Designing a minibinder against a GNAT family acetyltransferase

A tyrosine, with its broad ring and polar hydroxyl tip, sits on a strand near the N-terminus of the target, a GNAT family acetyltransferase from Bacillales. The binder is a 73-residue miniprotein. All structures and binding outcomes here are computed by a model, not measured.

Target sequence: MGFTYRTDIPDMDEYYSLYQSTGWNADGLWTKEHMHMALKNSWHVLTVYEDNRLVASGRIVSDGVIQCYVCDMIVLPAYQKQGLGRVVMDQLINHCRSRGIRWIQLSSAQGKSGFYTQFGFQERPAGAPGMTLFL

Starting binder: NDDATSPSIKLDEDGELTVYIRVDGEWTEVEPEDLEETGEEWKEEHADDPELVRAIEDVVALALRLLEFLRRQ

The predicted pose of the binder on its target:
């Protein structure tokens, strides 16, 4: 019933399994070593465990001064709809606030903007979209 | 594996919330009412390592906020 929250870098294989549960890396573009290094280069990482099983995570990329980008908000399917995503997001926002960051950004997955607006995130104006380029 | 310079928190529910904080690779159980005092003692003990001091501050703040959040459930 209880969850364990950690801010250290999770085990490489265990994080890979969590990441792969999303389907985001179906083509295998990113290896587990890539993911591990991304975590190490992150400004802040929050992970959630149940009985030593990694079940949720979120991370922040930031300059530590002006803004934060929230990345890779993941909750294992079996653990969704239990409030874990809300806890993780709330704690990431609070970390940004405690460090004096006033500007937090993220890209919402399709159909998920309603989750983020409950925390005060606003969609960008139609004339000022986010931009993406895959190389 | 072990990150001796990156404190972490472990909150379990065994009928009550139990807080553990990992410092220098070792988990230490901390009573919720002692979190702030223990955090200050650790920061003083490690004052020559500003990065660790900051990590300790972050972990204590996380623990306090999680306790508040979970107790409102």
């Amino acid at each position: 019933m209880g969850f364990t929250y950690r801010t250290d870098i999770p085990d490489m294989d265990e994080y890979y399994s969590l990441y792969q549960s999303t389907g985001w890396n179906a083509d295998g573009l990113w290896t587990k070593e890539h993911m591990h290094m991304a975590l190490k280069n992150s400004w802040h990482v929050l992970t959630v465990y149940e009985d030593n099983r990694l079940v949720a995570s979120g991370r922040i990329v930031s300059d530590g001064v002006i803004q934060c980008y929230v990345c890779d908000m993941i909750v294992l399917p079996a653990y969704q709809k239990q409030g874990l995503g809300r806890v993780v997001m709330d704690q990431l926002i609070n970390h940004c606030r405690s460090r004096g960051i006033r500007w937090i950004q993220l890209s919402s997955a399709q159909g998920k903007s309603g989750f983020y607006t409950q925390f005060g995130f606003q969609e960008r104006p139609a004339g000022a979209p986010g931009m993406t380029l895959f190389l | 594996n072990d990150d001796a310079t990156s404190p972490s928190i472990k909150l379990d529910e065994d009928g009550e919330l139990t807080v553990y904080i990992r410092v220098d690779g070792e988990w230490t159980e901390v009573e919720p009412e002692d979190l702030e005092e223990t955090g200050e003692e650790w920061k003083e003990e490690h004052a020559d390592d500003p990065e660790l001091v900051r990590a300790i501050e972050d972990v204590v703040a996380l623990a306090l906020r999680l306790l508040e959040f979970l107790r409102r459930q």

Each step tests a mutation against the incumbent, the best design so far. The first incumbent is the starting binder, which the model cannot place on the target with confidence.

Step 1 changes lysine 10 to arginine on the binder's first strand, where the lysine has no reliable contacts to describe. Which is predicted to bind more tightly, variant or incumbent?

Result: Neither; they look equivalent, and the lysine stays. The arginine only grazes the target's Gly2, Phe3 and Thr4. Trading one long, positive side chain for another apparently changes little.

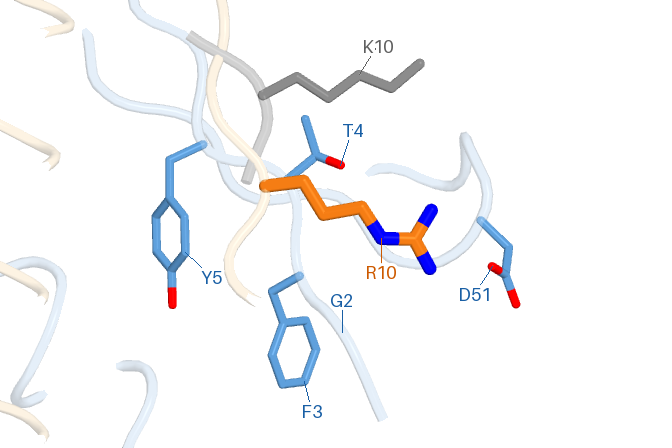
Lysine 10 to arginine near the target's Gly2, Phe3, Thr4, Tyr5 and Asp51, with the old side chain gray, the new one orange and target residues blue. Only one of the repeated predictions is pictured each time, with dashes for its possible hydrogen bonds; the text follows the consensus of the predictions, so the two can differ.

Step 2 changes aspartate 58 to phenylalanine on the binder's second helix, where the aspartate likewise has no known partner. What happens to predicted affinity?

Result: It falls, and the mutation is dropped. The variant cannot be placed reliably either, so no contact explains the decline.

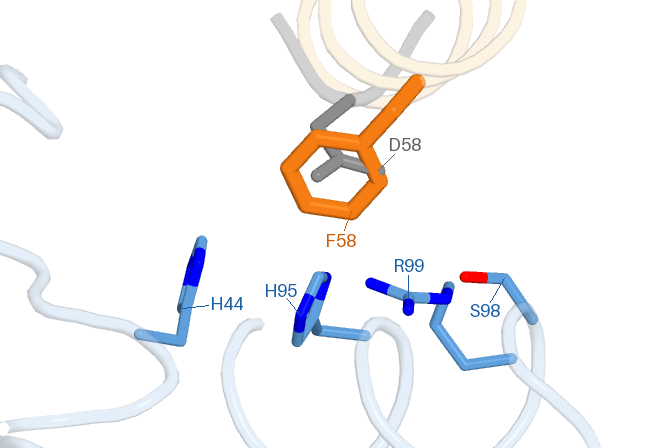
Aspartate 58 to phenylalanine, with the target's His44, His95, Ser98 and Arg99.

Step 3 changes leucine 62 to asparagine, a turn further along that helix, with the leucine's contacts also undefined. Is this expected to enhance or reduce affinity?

Result: It is expected to enhance it greatly, and the variant becomes the incumbent. The binder now has a defined pose, with Asn62 brushing the target's His95. A polar amide may suit that histidine better than a greasy leucine, though so light a touch hardly explains so large a gain.

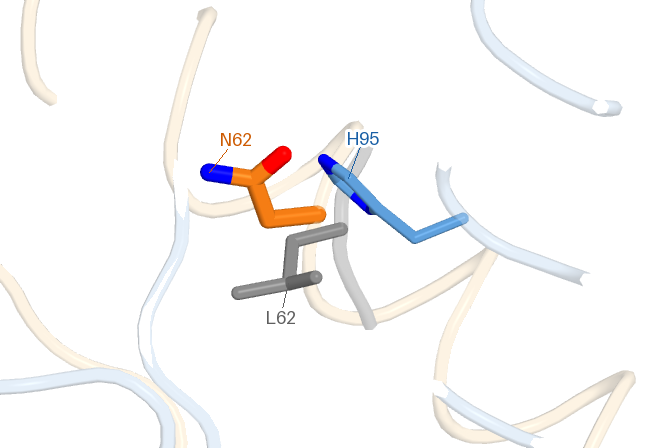
Leucine 62 to asparagine in superimposed designs, with the target's His95.

Step 4 changes tryptophan 27 to isoleucine on the binder's third strand, where the tryptophan rests against the target's Arg6. In what direction, if any, would predicted binding move?

Result: Sharply downward, so the tryptophan stays. Isoleucine makes no lasting contact, and the target's Asp8 loses its hydrogen bond with binder Ser6 and its salt bridge with binder Arg22. Aromatic rings lie well against arginine, and this one probably steadies the surrounding patch.

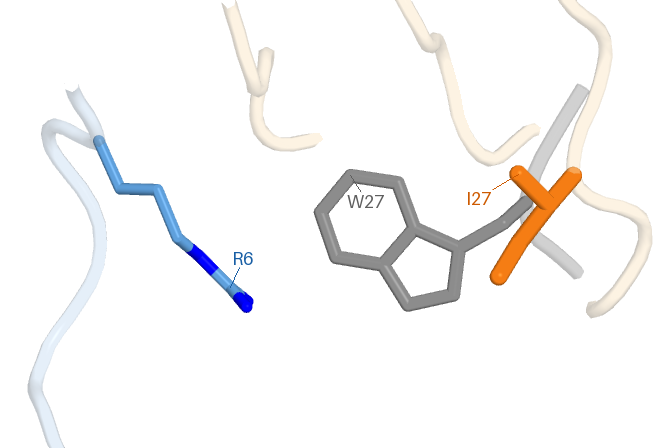
Tryptophan 27 to isoleucine, with the target's Arg6.

Step 5 changes arginine 22 to aspartate on the binder's second strand. The arginine forms a salt bridge with the target's Asp8 but also lies near the similarly charged Arg6. Does the model favor variant or incumbent?

Result: The incumbent, by a wide margin. Asp22 finds no stable partner, the binder shifts, and binder Ser6 and Ser8 lose their hold on the target's Asp8 and Arg6. The salt bridge seems to be worth more than any relief from repulsion.

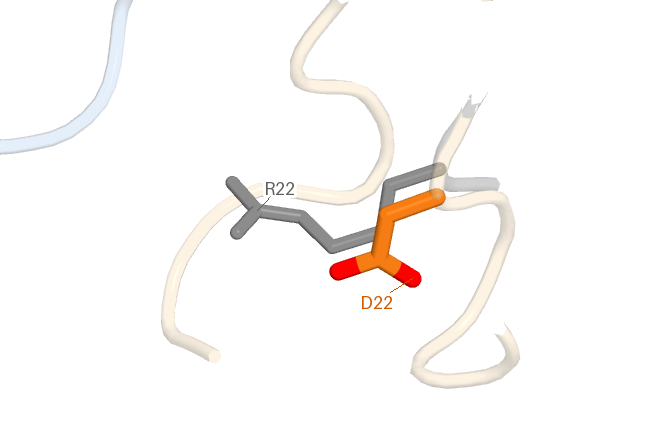
Arginine 22 to aspartate in superimposed designs, with no target residue close enough to draw.

Step 6 changes isoleucine 9 to asparagine on the binder's first strand, where the isoleucine's backbone hydrogen-bonds to that of the target's Tyr5. What becomes of the predicted affinity?

Result: It falls steeply, and the mutation is discarded. The model can no longer settle on a pose. Asparagine has the same backbone groups but favors strands much less than isoleucine, so it may undermine the pairing or the binder's own fold.

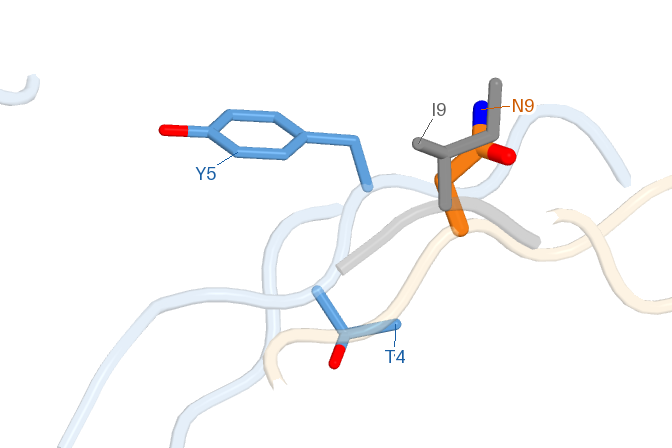
Isoleucine 9 to asparagine in superimposed designs, with the target's Thr4 and Tyr5.

Step 7 changes leucine 70 to tyrosine near the end of the binder's second helix, where the leucine lies against the target's Tyr5. Should this be affinity-enhancing or affinity-reducing?

Result: It is expected to be strongly reducing, and the leucine remains. No dependable pose survives. A longer, rigid ring with a hydroxyl may not fit the nonpolar space beside Tyr5.

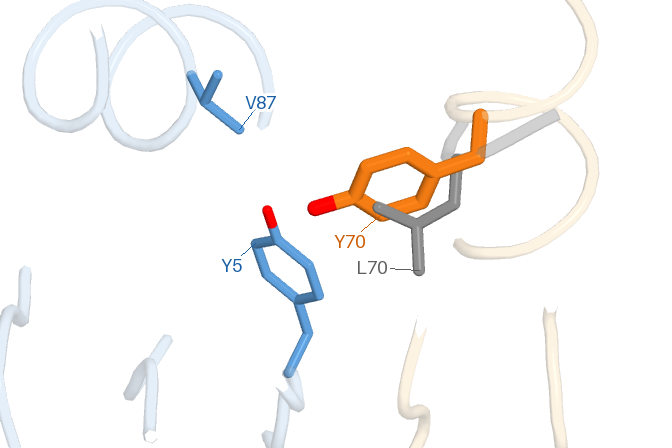
Leucine 70 to tyrosine in superimposed designs, with the target's Tyr5 and Val87.

Step 8 changes leucine 11 to isoleucine on the binder's first strand, where the leucine pairs through its backbone with the target's Phe3. Which way, if at all, would modelled binding move?

Result: Sharply upward, and the variant takes over as incumbent. The strand slides along the target by two residues: Ile11 now pairs with Tyr5, and binder Ile9 with Thr7. Isoleucine branches close to the backbone, a shape that favors strands, and may thereby firm up the pairing. With the whole pose moving, that explanation is tentative.

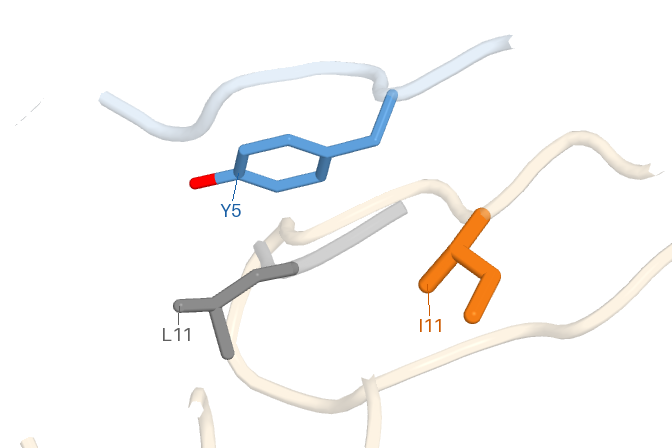
Leucine 11 to isoleucine in superimposed designs, with the target's Tyr5.

Step 9 changes leucine 66 to valine on the binder's second helix, where the leucine nestles against the target's Tyr5 and Gln91. Which design is predicted to hold the target more tightly?

Result: The incumbent, by far. Valine touches the same residues, so the contacts alone do not explain the loss. Being shorter and less suited to helices, it may fill the space less snugly.

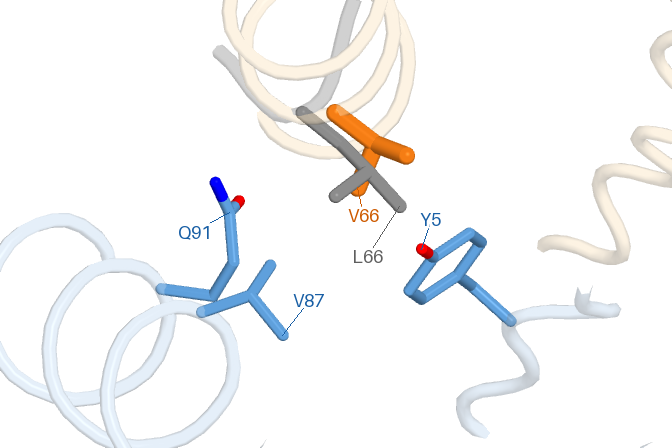
Leucine 66 to valine, with the target's Tyr5, Val87 and Gln91.

Step 10 changes lysine 10 to histidine. In the incumbent, this binder lysine lies across the target's Thr4 and Arg6, despite sharing the arginine's charge. What happens to computed affinity?

Result: It drops heavily, and the lysine is retained. Histidine touches the target's Gly2 and hydrogen-bonds to Thr4 and the Phe3 backbone, while binder Ile9 slips back from Thr7 to Tyr5. The new bonds apparently do not make up for losing lysine's reach or charge.

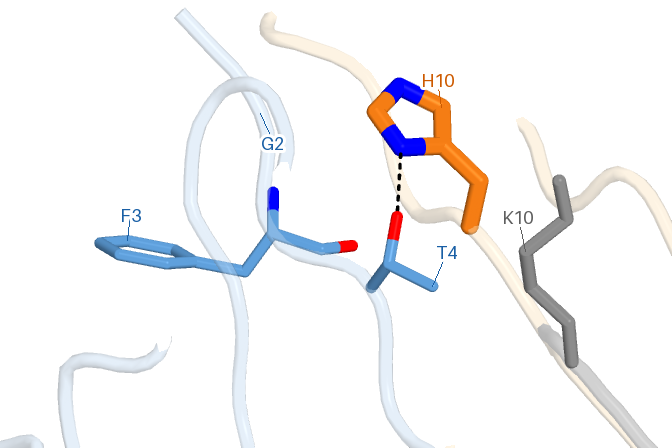
Lysine 10 to histidine in superimposed designs, with the target's Gly2, Phe3 and Thr4.

Step 11 changes aspartate 58 to lysine. The binder's aspartate now sits against the target's His95 and forms a salt bridge with Arg99. Is the mutation expected to enhance affinity or reduce it?

Result: It is expected to reduce it severely, and is rejected. Lys58 puts a positive charge beside Arg99, and along the helix binder Asn62 loses a hydrogen bond to His95 and binder Arg65 leaves Asn94. Since phenylalanine also fared poorly here, the negative charge is probably what matters.

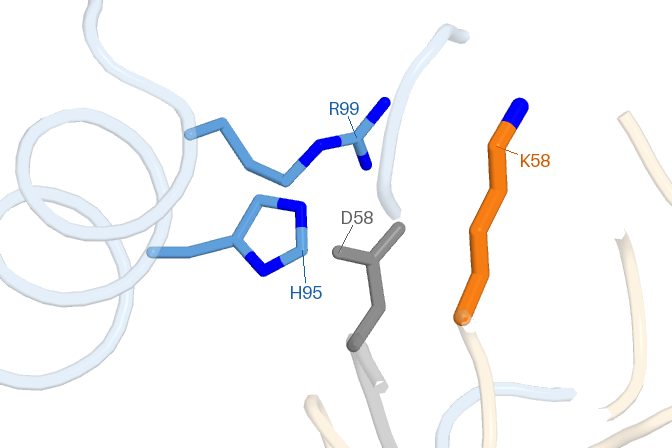
Aspartate 58 to lysine, with the target's His95 and Arg99.

Step 12 changes lysine 10 to glycine, removing the binder side chain that lies over the target's Thr4 and Arg6. In what direction, if any, does predicted binding go?

Result: Far downward, so the incumbent stands. Glycine scarcely reaches the target's Tyr5 and Arg6. Any repulsion is gone, but so is the packing, and a flexible glycine probably loosens the strand.

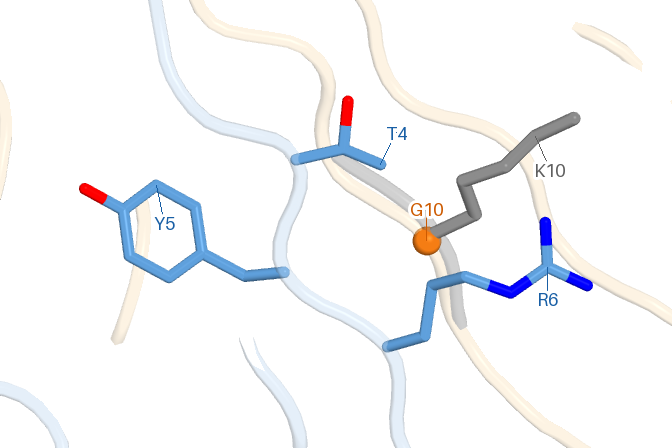
Lysine 10 to glycine, with the target's Thr4, Tyr5 and Arg6.

Step 13 changes phenylalanine 69 to tryptophan on the binder's second helix, where the ring covers the target's Arg86, Val87 and Asp90. Which is the tighter predicted binder, variant or incumbent?

Result: The incumbent, plainly. Tryptophan covers the same residues, and binder Asn62 gains a hydrogen bond to Ser98, but binder Asp58 no longer rests on His95. The bulkier ring may nudge the helix out of its best seating.

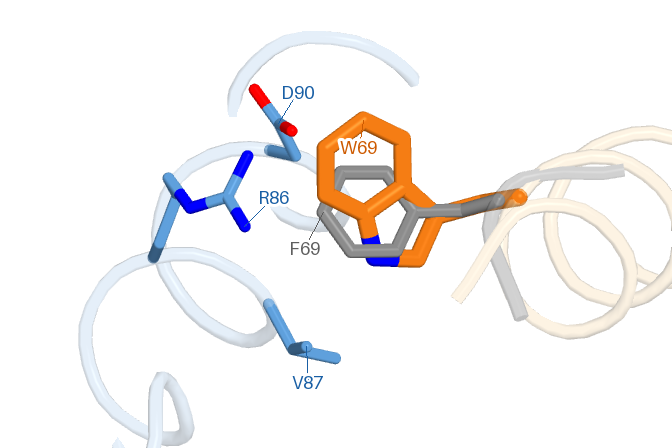
Phenylalanine 69 to tryptophan, with the target's Arg86, Val87 and Asp90.

Step 14 changes glutamate 13 to aspartate in a binder loop. The glutamate pairs by its backbone with the target's Phe3 and also hydrogen-bonds to Tyr5. How does predicted affinity respond?

Result: It holds steady, and the glutamate stays. The shorter aspartate keeps the backbone pairing but loses the bond to Tyr5, which suggests that bond contributes little.

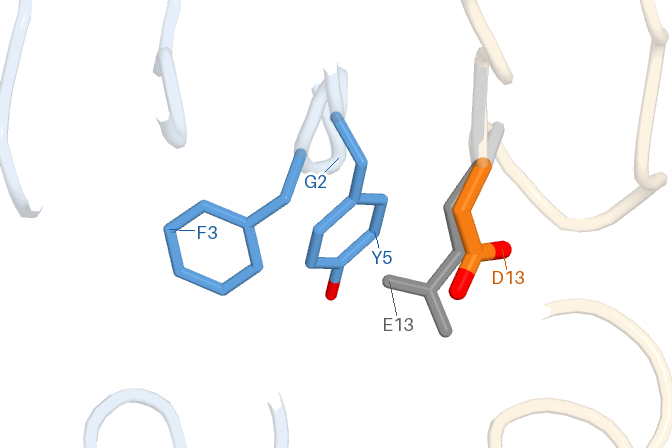
Glutamate 13 to aspartate, with the target's Gly2, Phe3 and Tyr5.

Step 15 changes lysine 10 to tyrosine, putting an aromatic ring where the binder meets the target's Thr4 and Arg6. Is it expected to be enhancing or reducing?

Result: Strongly reducing, in the model, so it is set aside. The pose shifts, Tyr10 settles on the target's Gly2 and Phe3, and binder Ile9 and Asp58 lose their packing on Thr7 and His95. Taken with histidine, glycine and arginine, this suggests the position prefers a long, flexible, positive side chain.

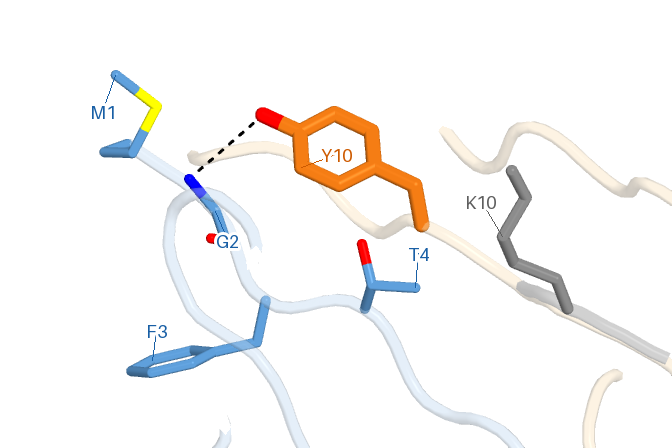
Lysine 10 to tyrosine in superimposed designs, with the target's Met1, Gly2, Phe3 and Thr4.

Step 16 changes proline 7 to phenylalanine early in the binder's first strand, where the proline makes no consistent contact with the target. Which way, if any, would predicted binding move?

Result: Upward, and the variant becomes the incumbent. The pose shifts, and Phe7 lies against the target's Tyr5, Arg6, Thr7 and Leu46, replacing binder Ile9 as the backbone partner of Thr7. Phenylalanine offers both a broad nonpolar surface and the backbone NH that proline lacks, and either may contribute.

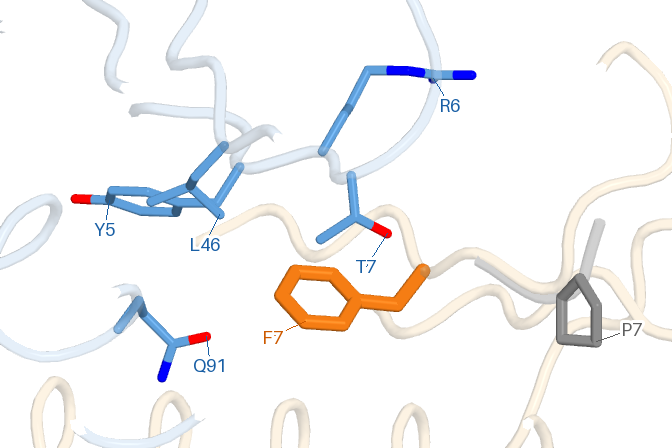
Proline 7 to phenylalanine in superimposed designs, with the target's Tyr5, Arg6, Thr7, Leu46 and Gln91.

Step 17 changes lysine 10 to arginine in this incumbent, where the binder's lysine touches only the target's Thr4. Which of the two is predicted to bind more tightly?

Result: Neither; they come out alike, and the lysine is kept. Arginine rests on Thr4 too, consistent with a preference for length and positive charge.

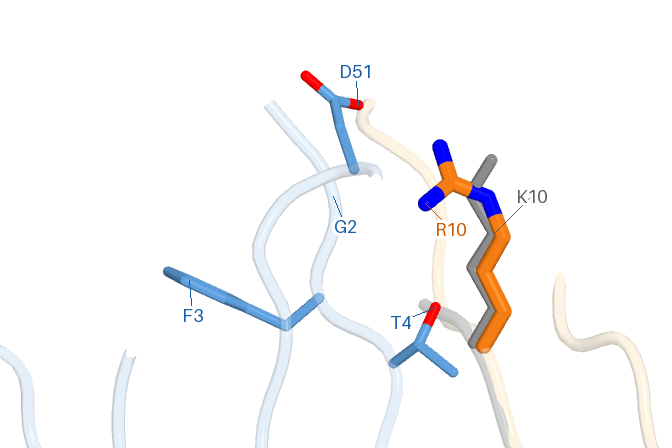
Lysine 10 to arginine, with the target's Gly2, Phe3, Thr4 and Asp51.

The best design carries leucine 62 to asparagine, leucine 11 to isoleucine and proline 7 to phenylalanine. It has a confidently modelled interface and is predicted to bind far better than the starting binder.

Final binder: NDDATSFSIKIDEDGELTVYIRVDGEWTEVEPEDLEETGEEWKEEHADDPELVRAIEDVVANALRLLEFLRRQ

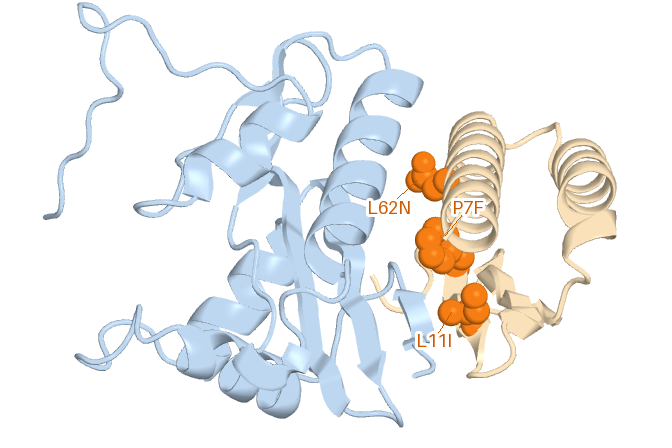
The whole final complex, with the target pale blue, the binder pale orange and the side chains that differ from the start as orange spheres.

What does this target want from a binder? The predictions favor a strand that pairs with the target's first strand, beside a helix that lies along the target's helix from Arg86 to Arg99. In the best design, binder Phe7, Ile9 and Ile11 pair with the target's Thr7, Tyr5 and Phe3, though that alignment varies between designs. The model prefers an aromatic ring at binder position 7, strand-forming isoleucines at 9 and 11, and lysine or arginine at 10. Near the target's Arg6 and Asp8, it favors keeping binder Trp27 and Arg22, although both were tested in an earlier pose.

On the binder's helix, the predictions favor leucines at 66 and 70 against the target's Tyr5, phenylalanine at 69 over Val87, asparagine at 62 hydrogen-bonding to His95, and aspartate at 58 facing Arg99. They argue against reversing the charge at 22 or 58, shrinking the side chain at 27 or 66, enlarging it at 69 or 70, and putting proline, glycine or asparagine at the strand positions where each was compared.